# Editing a nanobody against a DUF370 protein

How does a binder grip a surface where greasy side chains, charged groups and exposed backbone lie side by side? It must cover the nonpolar parts while making up for the water it strips from the polar ones. That is the problem posed by this site, made mostly of β-strands, on a DUF370 domain-containing protein from Oenococcus oeni. Every structure and binding effect described here is a computational prediction, not a measurement.

Target sequence: MFDVIKSLLKTNDHVVINFSDSSSREIKKIERYPKNLDILVGTDTANFLIYFSTDKIVTVIPDAHTTHINPLNI

Starting nanobody: QVQLVESGGGLVQPGGSLRLSCAASGFTLSDYSTGWFRQDPGKEREFVAALSADGSILAYADSVKGRFTISRDNAKNTLYLQMNNPKPEDTAVYYCARAGTRGLAPTVEEYAYWGQGTQVTVSS

The predicted pose of the binder on its target:
């Protein structure tokens, strides 16, 4: 999942990540947390740092300039 | 009746530490997203940190990265903000707040219930 999000951010300004708690964030940068590789740190479009486990991700949707492209359908 | 009561504010030296507490009543902390905001006189409230209802998703303002930690004790129905290495620019009134949703809520507009605030002053 991390590598997929990284790849999408190369061609999109941000991605929309929908979480298992029904919340969503517009993420423009993603990193692994160095001390726990199961934890991701996203920087959202408001520059807040969002900490979550990869198993909390429900969907990742490319957004901004590409309104309905799903590269994962390949 | 939903109530949020902050405590633990005061004067702290730069590089020290302080822990803020927020005692919640009238609701269970694990049912809602909750968080900390702060406000300087004459400015809008600024997001500091938030925790989703199930505690699995956390958000921090970039300005407090690596220095502040949000946590809670469900048995005491109390939310905490551990402030390590505080700086003079962290001086503010700190507010505990509850969102209307279970999902992570890092914006002021998502919060309907607020405490009265606790003053934190970081000496220069």
């Amino acid at each position: 999942m991390f590598d997929v999000i990284k790849s999408l951010l190369k061609t999109n300004d941000h991605v929309v990540i929908n979480f298992s708690d029904s919340s969503s964030r517009e993420i423009k940068k993603i990193e692994r947390y160095p001390k726990n590789l199961d934890i991701l740190v996203g920087t959202d479009t408001a520059n807040f740092l969002i900490y979550f486990s990869t198993d909390k991700i429900v969907t990742v949707i490319p957004d901004a300039h590409t309104t309905h492209i799903n590269p994962l359908n390949i | 009746q939903v109530q949020l009561v902050e405590s633990g504010g005061g004067l702290v030296q730069p590089g020290g530490s302080l822990r803020l507490s927020c005692a919640a009543s009238g609701f269970t902390l694990s049912d809602y997203s909750t968080g900390w905001f702060r406000q300087d006189p004459g400015k809008e409230r600024e997001f500091v940190a938030a925790l989703s209802a199930d505690g699995s998703i956390l958000a921090y303002a970039d300005s407090v990265k690596g220095r502040f930690t949000i946590s809670r004790d469900n048995a005491k129905n109390t939310l905490y903000l551990q402030m390590n290495n505080p700086k003079p620019e962290d001086t503010a009134v700190y507010y505990c707040a509850r969102a209307g949703t279970r999902g992570l809520a890092p914006t002021v507009e998502e919060y309907a219930y607020w405490g009265q605030g606790t003053q934190v002053t970081v000496s220069s």

Numbering runs sequentially along each chain, without an antibody scheme. At the start, binder L58 and Y60 form backbone hydrogen bonds with target Y51 and L49, while the binder's CDR3 loop reaches target D21, R25, F48 and I50. Each step edits the running best, initially this design, and is compared with it.

## Step 1: A53G

What does removing a methyl group from CDR2 do?

Prediction: The edit is neutral. Neither alanine nor glycine makes steady contact with the target, and A53 stays.

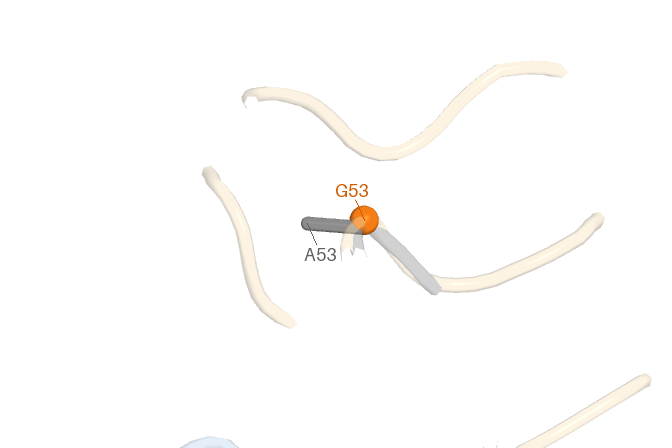
A53G, with no target residue near enough to draw; close-ups show old side chains in gray, new ones in orange and target residues in blue. The close-ups each come from a single predicted structure, whose polar contacts are dashed; the text counts only contacts that most of the models share.

## Step 2: L58Q

How does a polar amide fare at this CDR2 position?

Prediction: The effect is negative. Leucine pairs its backbone with target Y51, whereas the glutamine variant cannot be placed reliably. Glutamine could form the same backbone bond, so its polar side chain is the likelier problem.

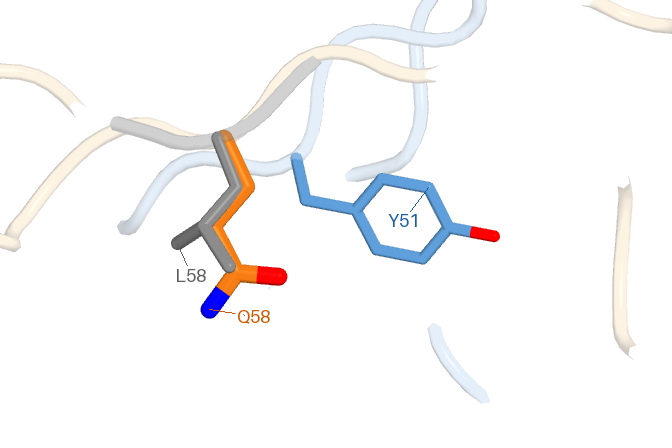
L58Q beside target Y51.

## Step 3: I57L + L58Y + L104H

What happens when CDR2 and CDR3 change together?

Prediction: The combination is strongly deleterious, and its binding geometry is uncertain. Originally, binder I57 rests against target F19 and F52, L58 bonds to target Y51, and L104 engages target D21 and I50. No single edit can be blamed.

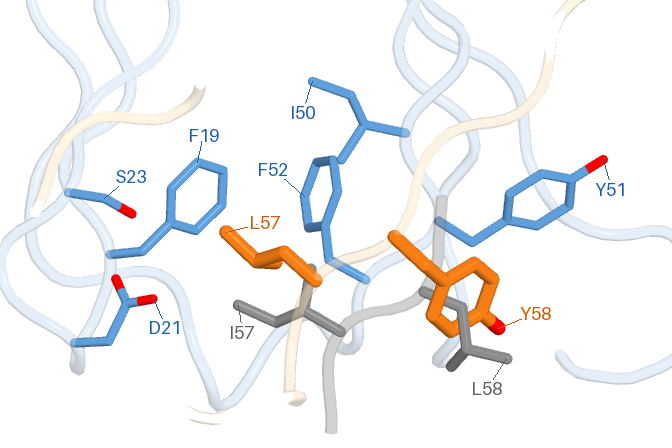
I57L and L58Y near target F19, I50, Y51 and F52.

## Step 4: I57L

What does the leucine isomer do alone?

Prediction: It is tolerated, with no clear gain, so I57 stays. Leucine keeps the contacts with target F19 and F52 and also touches target D21. By itself, it does not account for step 3.

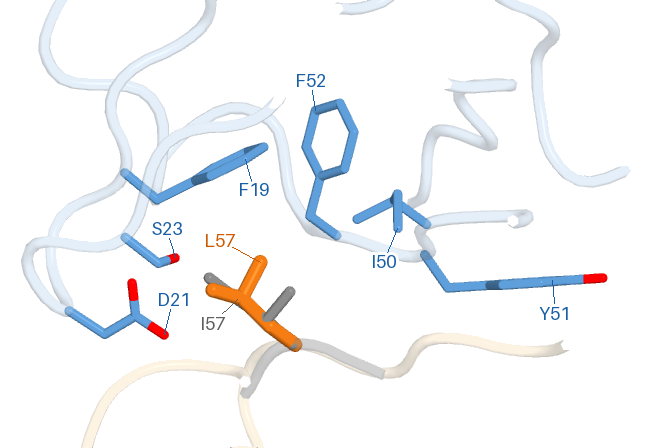
I57L with target F19, D21 and F52.

## Step 5: A59L

How does a larger side chain fare at CDR2 position 59?

Prediction: The edit is expected to hurt. Alanine only grazes target L49 and I50, and leucine leaves no dependable model of the complex. Extra bulk may crowd the neighbouring backbone pairing.

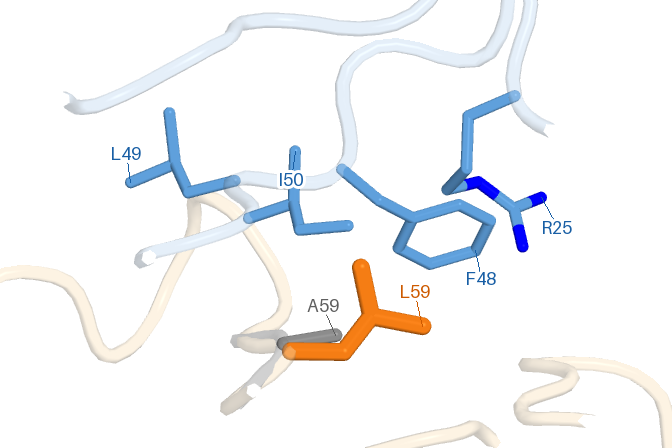
A59L near target F48, L49 and I50.

## Step 6: R102Y

What follows from exchanging a CDR3 charge for a ring?

Prediction: The variant comes out far behind, without a settled position on the target. Arginine merely brushes target D21, so direct contact explains little. It may attract that acid from a distance or support the loop's shape.

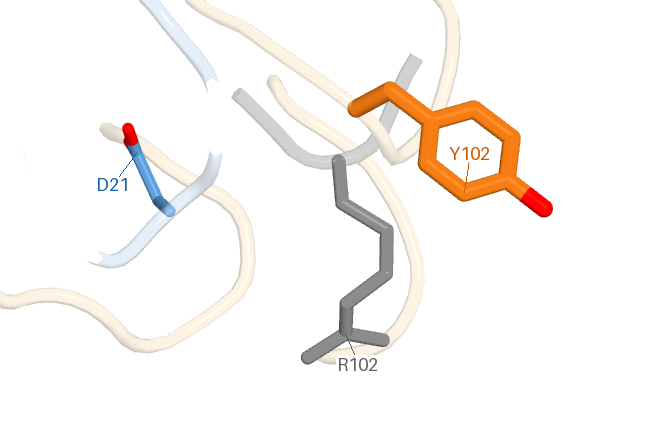
R102Y, laid onto the earlier design's pose, near target D21.

## Step 7: S52T + G103S + L104P

How do more constrained residues fare around target D21?

Prediction: The set is severely damaging, and the modelled placement is unreliable. Binder S52 and G103 lie at the fringe of target D21, while L104 bonds to it through its backbone. Proline lacks a backbone NH and could break that bond, though its effect is not isolated.

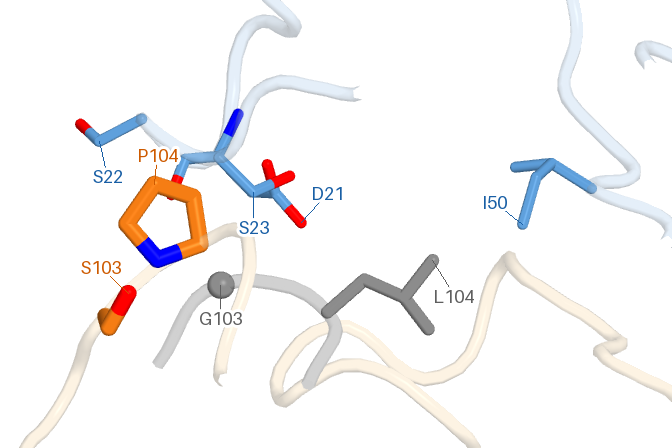
L104P and G103S, laid onto the earlier design's pose, near target D21, S23 and I50.

## Step 8: L58M

What does a flexible nonpolar chain do here?

Prediction: The edit is neutral, so L58 stays. Methionine keeps the backbone bond to target Y51 and also leans on that residue, while binder I57 picks up target D21. Added contacts need not bring a gain.

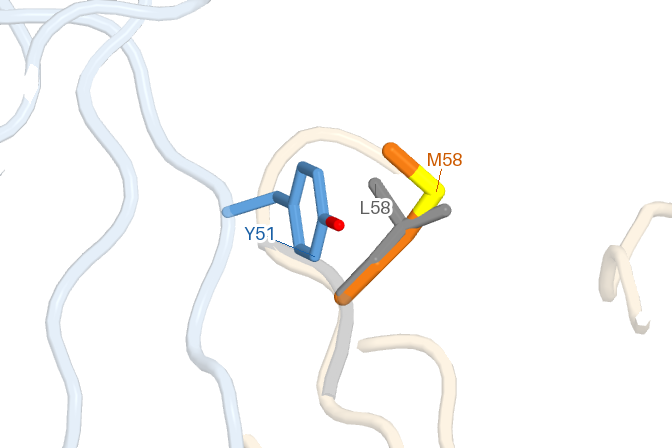
L58M beside target Y51.

## Step 9: S52H

What if a ring replaces this CDR2 serine?

Prediction: The effect is strongly negative. Serine scarcely meets target D21, and with histidine no convincing complex emerges. The position may have room only for a small residue.

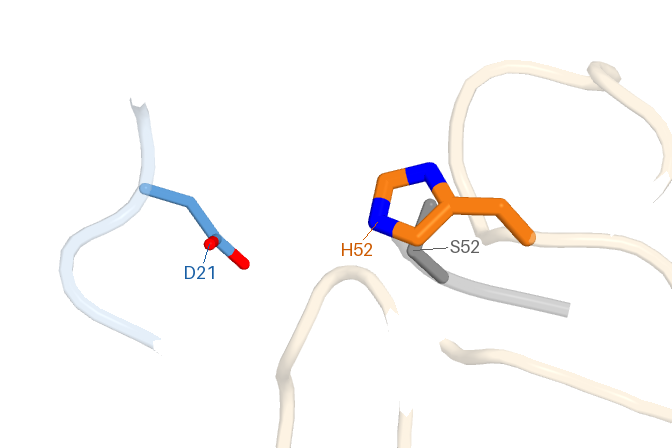
S52H near target D21.

## Step 10: L58F

How does phenylalanine compare with leucine?

Prediction: The edit is beneficial, and L58F enters the running best. The backbone bond to target Y51 persists, F58 now packs against that tyrosine, and binder A59 settles onto target I50. A rigid ring plausibly offers Y51 a better partner than a flexible chain does.

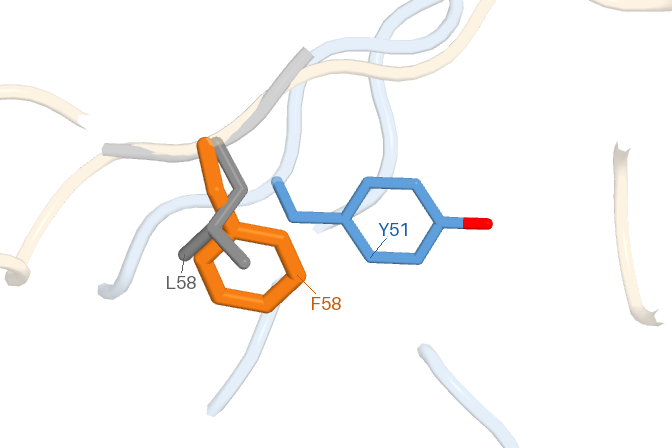
L58F beside target Y51.

## Step 11: S56V

What does valine do at CDR2 position 56?

Prediction: It is expected to hurt badly. Serine lies against target K56, but the valine variant has no trustworthy pose. A branched, nonpolar group may suit this charged neighbour poorly or strain the loop.

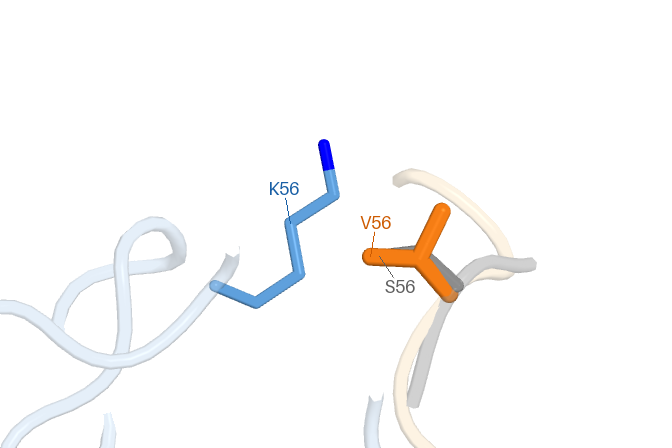
S56V near target K56.

## Step 12: P106V

What happens when this CDR3 proline becomes valine?

Prediction: The edit is advantageous and joins L58F in the running best. Proline touches target R25 and F48, while valine keeps only F48. The contacts do not explain the gain, although a freer backbone might let the loop sit better.

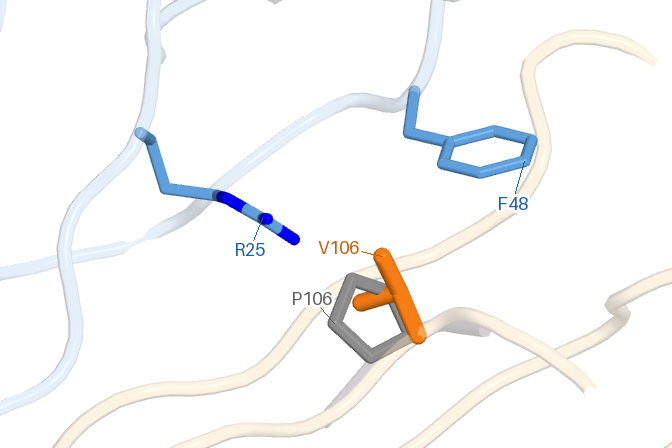
P106V with target R25 and F48.

## Step 13: I57L

How does this swap fare alongside binder F58 and V106?

Prediction: It is now deleterious, so I57 stays. Leucine retains target F19, D21 and F52 and adds target K56, while binder L104 and V106 gain contact with target R25. No lost contact accounts for the drop. An edit that is neutral in one background can carry a cost in another.

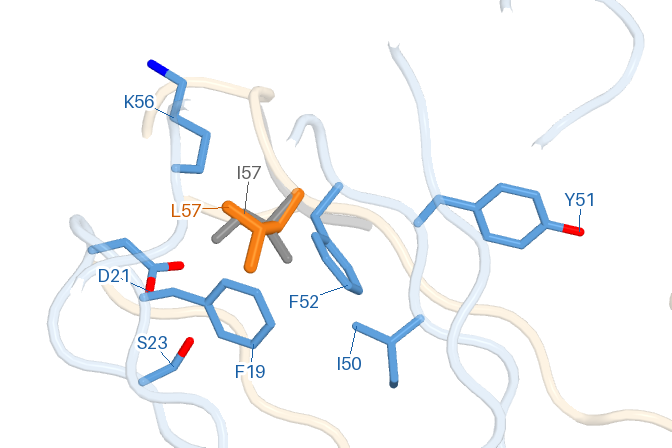
I57L with target F19, D21, F52 and K56.

## Step 14: A53G + F58L + G103S

What does leucine's return do in this company?

Prediction: The variant comes out behind. Binder G53 stays clear of the target, and S103 bonds to the backbone of target D21 and touches target S23. However, position 58 stops packing against target Y51, binder I57 loses target F52, and binder A59 and L104 lose target I50. These nonpolar losses probably outweigh the new bond.

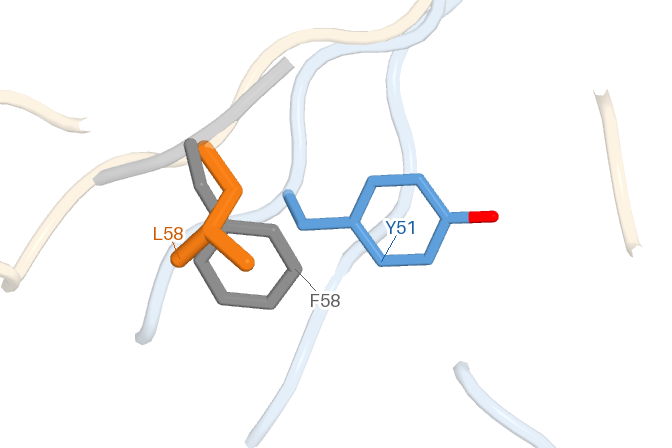
F58L beside target Y51.

## Step 15: F58M

How does methionine compare with phenylalanine?

Prediction: The effect is negative, and F58 stays. Both residues bond to and lie against target Y51, but with methionine, binder A59 loses target I50. The ring may help seat the adjoining strand.

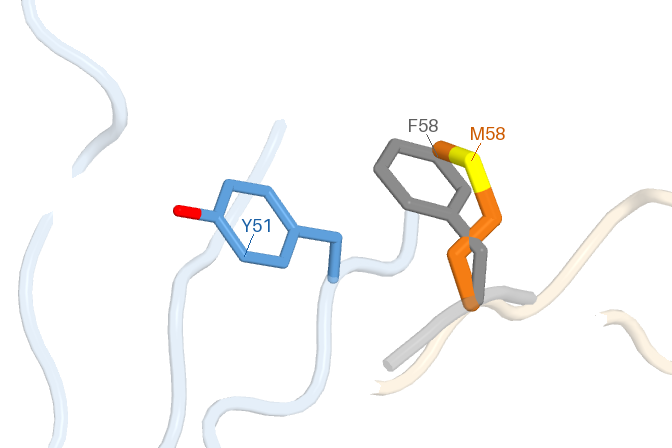
F58M beside target Y51.

## Step 16: S56K + I57V + F58R

What do two positive charges and a shorter branch do to CDR2?

Prediction: Together they are highly damaging, leaving the binding mode unresolved. The original residues contact target K56, F19, D21, F52 and Y51. The new lysine could repel target K56, and the other edits could weaken nonpolar packing, but their shares are unknown.

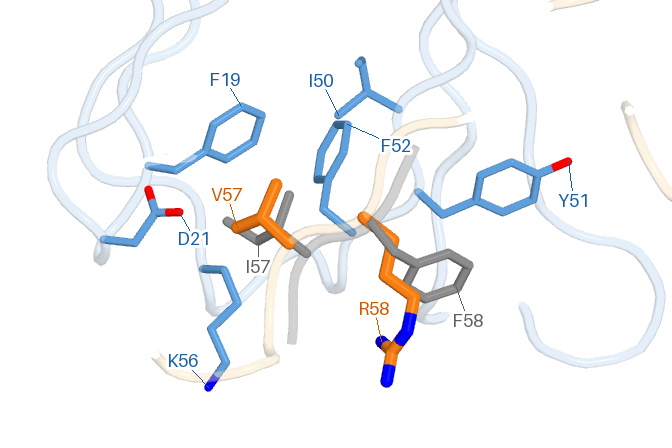
I57V and F58R near target F19, Y51, F52 and K56.

## Step 17: A59I + G103V + L104I

How do three β-branched side chains fare?

Prediction: The variant falls far behind. Binder I59 adds target F48 to its I50 contact, V103 meets target S23, and V106 regains target R25. Binder I104 keeps the bond to target D21 but loses target I50, and I57 loses target F52. The added bulk may shift the binder off these nonpolar supports.

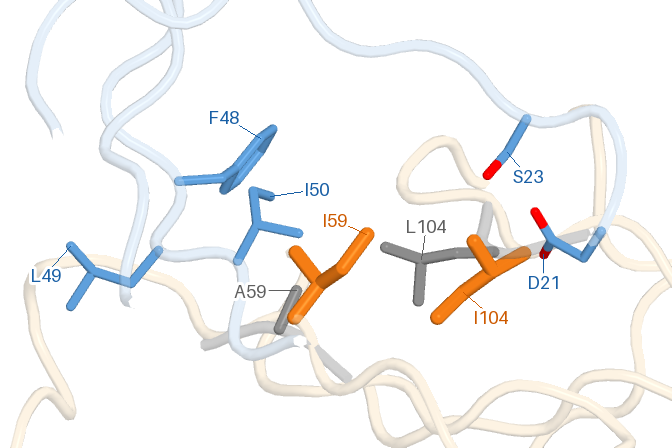
A59I and L104I near target D21, F48 and I50.

## Step 18: S56E + F58W + Y111F

What do an acid, a larger ring and one less hydroxyl do?

Prediction: The effect is positive, and all three edits enter the running best. Binder E56 turns a simple contact with target K56 into a salt bridge, and I57 now touches that lysine too. W58 keeps the backbone bond and packing with target Y51 and extends to target I39. Position 111 in CDR3 has no steady target contact before or after. Charge pairing and broader packing are both plausible causes, but neither is isolated.

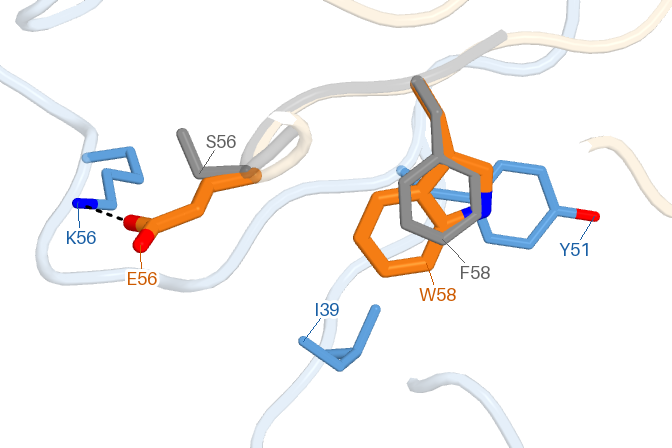
F58W and S56E with target I39, Y51 and K56.

## Step 19: L104H

What does histidine do alone at this CDR3 position?

Prediction: It is strongly deleterious, and L104 stays. Histidine keeps the backbone bond to target D21 but trades target I50 for packing and a backbone bond with target R25. Binder V106 also meets R25, and binder D54 and E110 form salt bridges with target K56 and R25, respectively. These largely polar gains apparently cannot replace leucine's nonpolar fit.

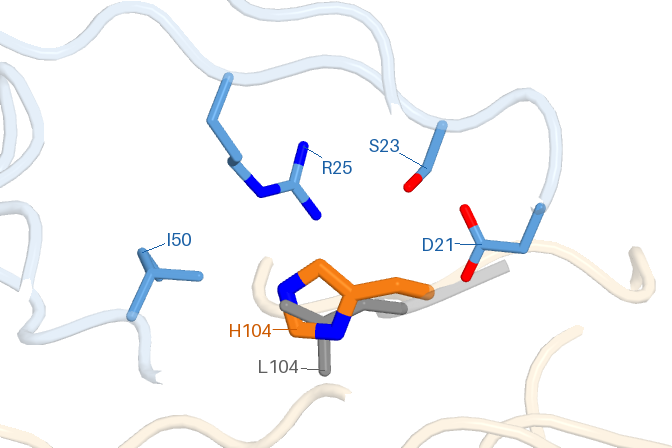
L104H with target D21, R25 and I50.

## The final design

The best design is that of step 18, carrying S56E + L58W + P106V + Y111F. It comes out far ahead of the start in the prediction, with a confidently modelled interface.

Final sequence: QVQLVESGGGLVQPGGSLRLSCAASGFTLSDYSTGWFRQDPGKEREFVAALSADGEIWAYADSVKGRFTISRDNAKNTLYLQMNNPKPEDTAVYYCARAGTRGLAVTVEEFAYWGQGTQVTVSS

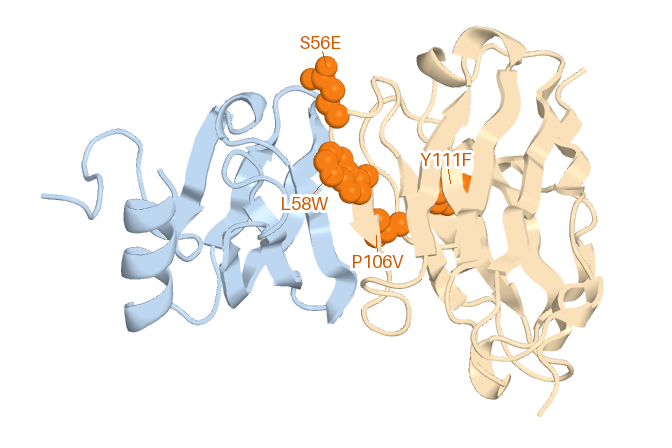
The final complex, with the target in pale blue, the binder in pale orange and side chains that differ from the start as orange spheres.

## What this target wants from a binder

The predictions favor backbone pairing of binder positions 58 and 60 with target Y51 and L49, surrounded by nonpolar packing. Position 58 does best with phenylalanine or, in combination, tryptophan against target Y51. Isoleucine at 57 covers target F19 and F52, leucine at 104 covers target I50 while its backbone bonds to target D21, and valine at 106 meets target F48. Glutamate at 56 complements target K56, though it is tested only with other edits. Binder framework residues F47 and K65, never varied, lie against target F48 and L49.

The predictions also favor keeping binder S52, A59 and G103 small and retaining R102. They disfavor valine at 56, glutamine at 58 and histidine at 104. Avoid pursuing extra contacts for their own sake: every variant with a reliable pose that gives up packing on target I50 or F52 comes out behind, whatever it gains elsewhere.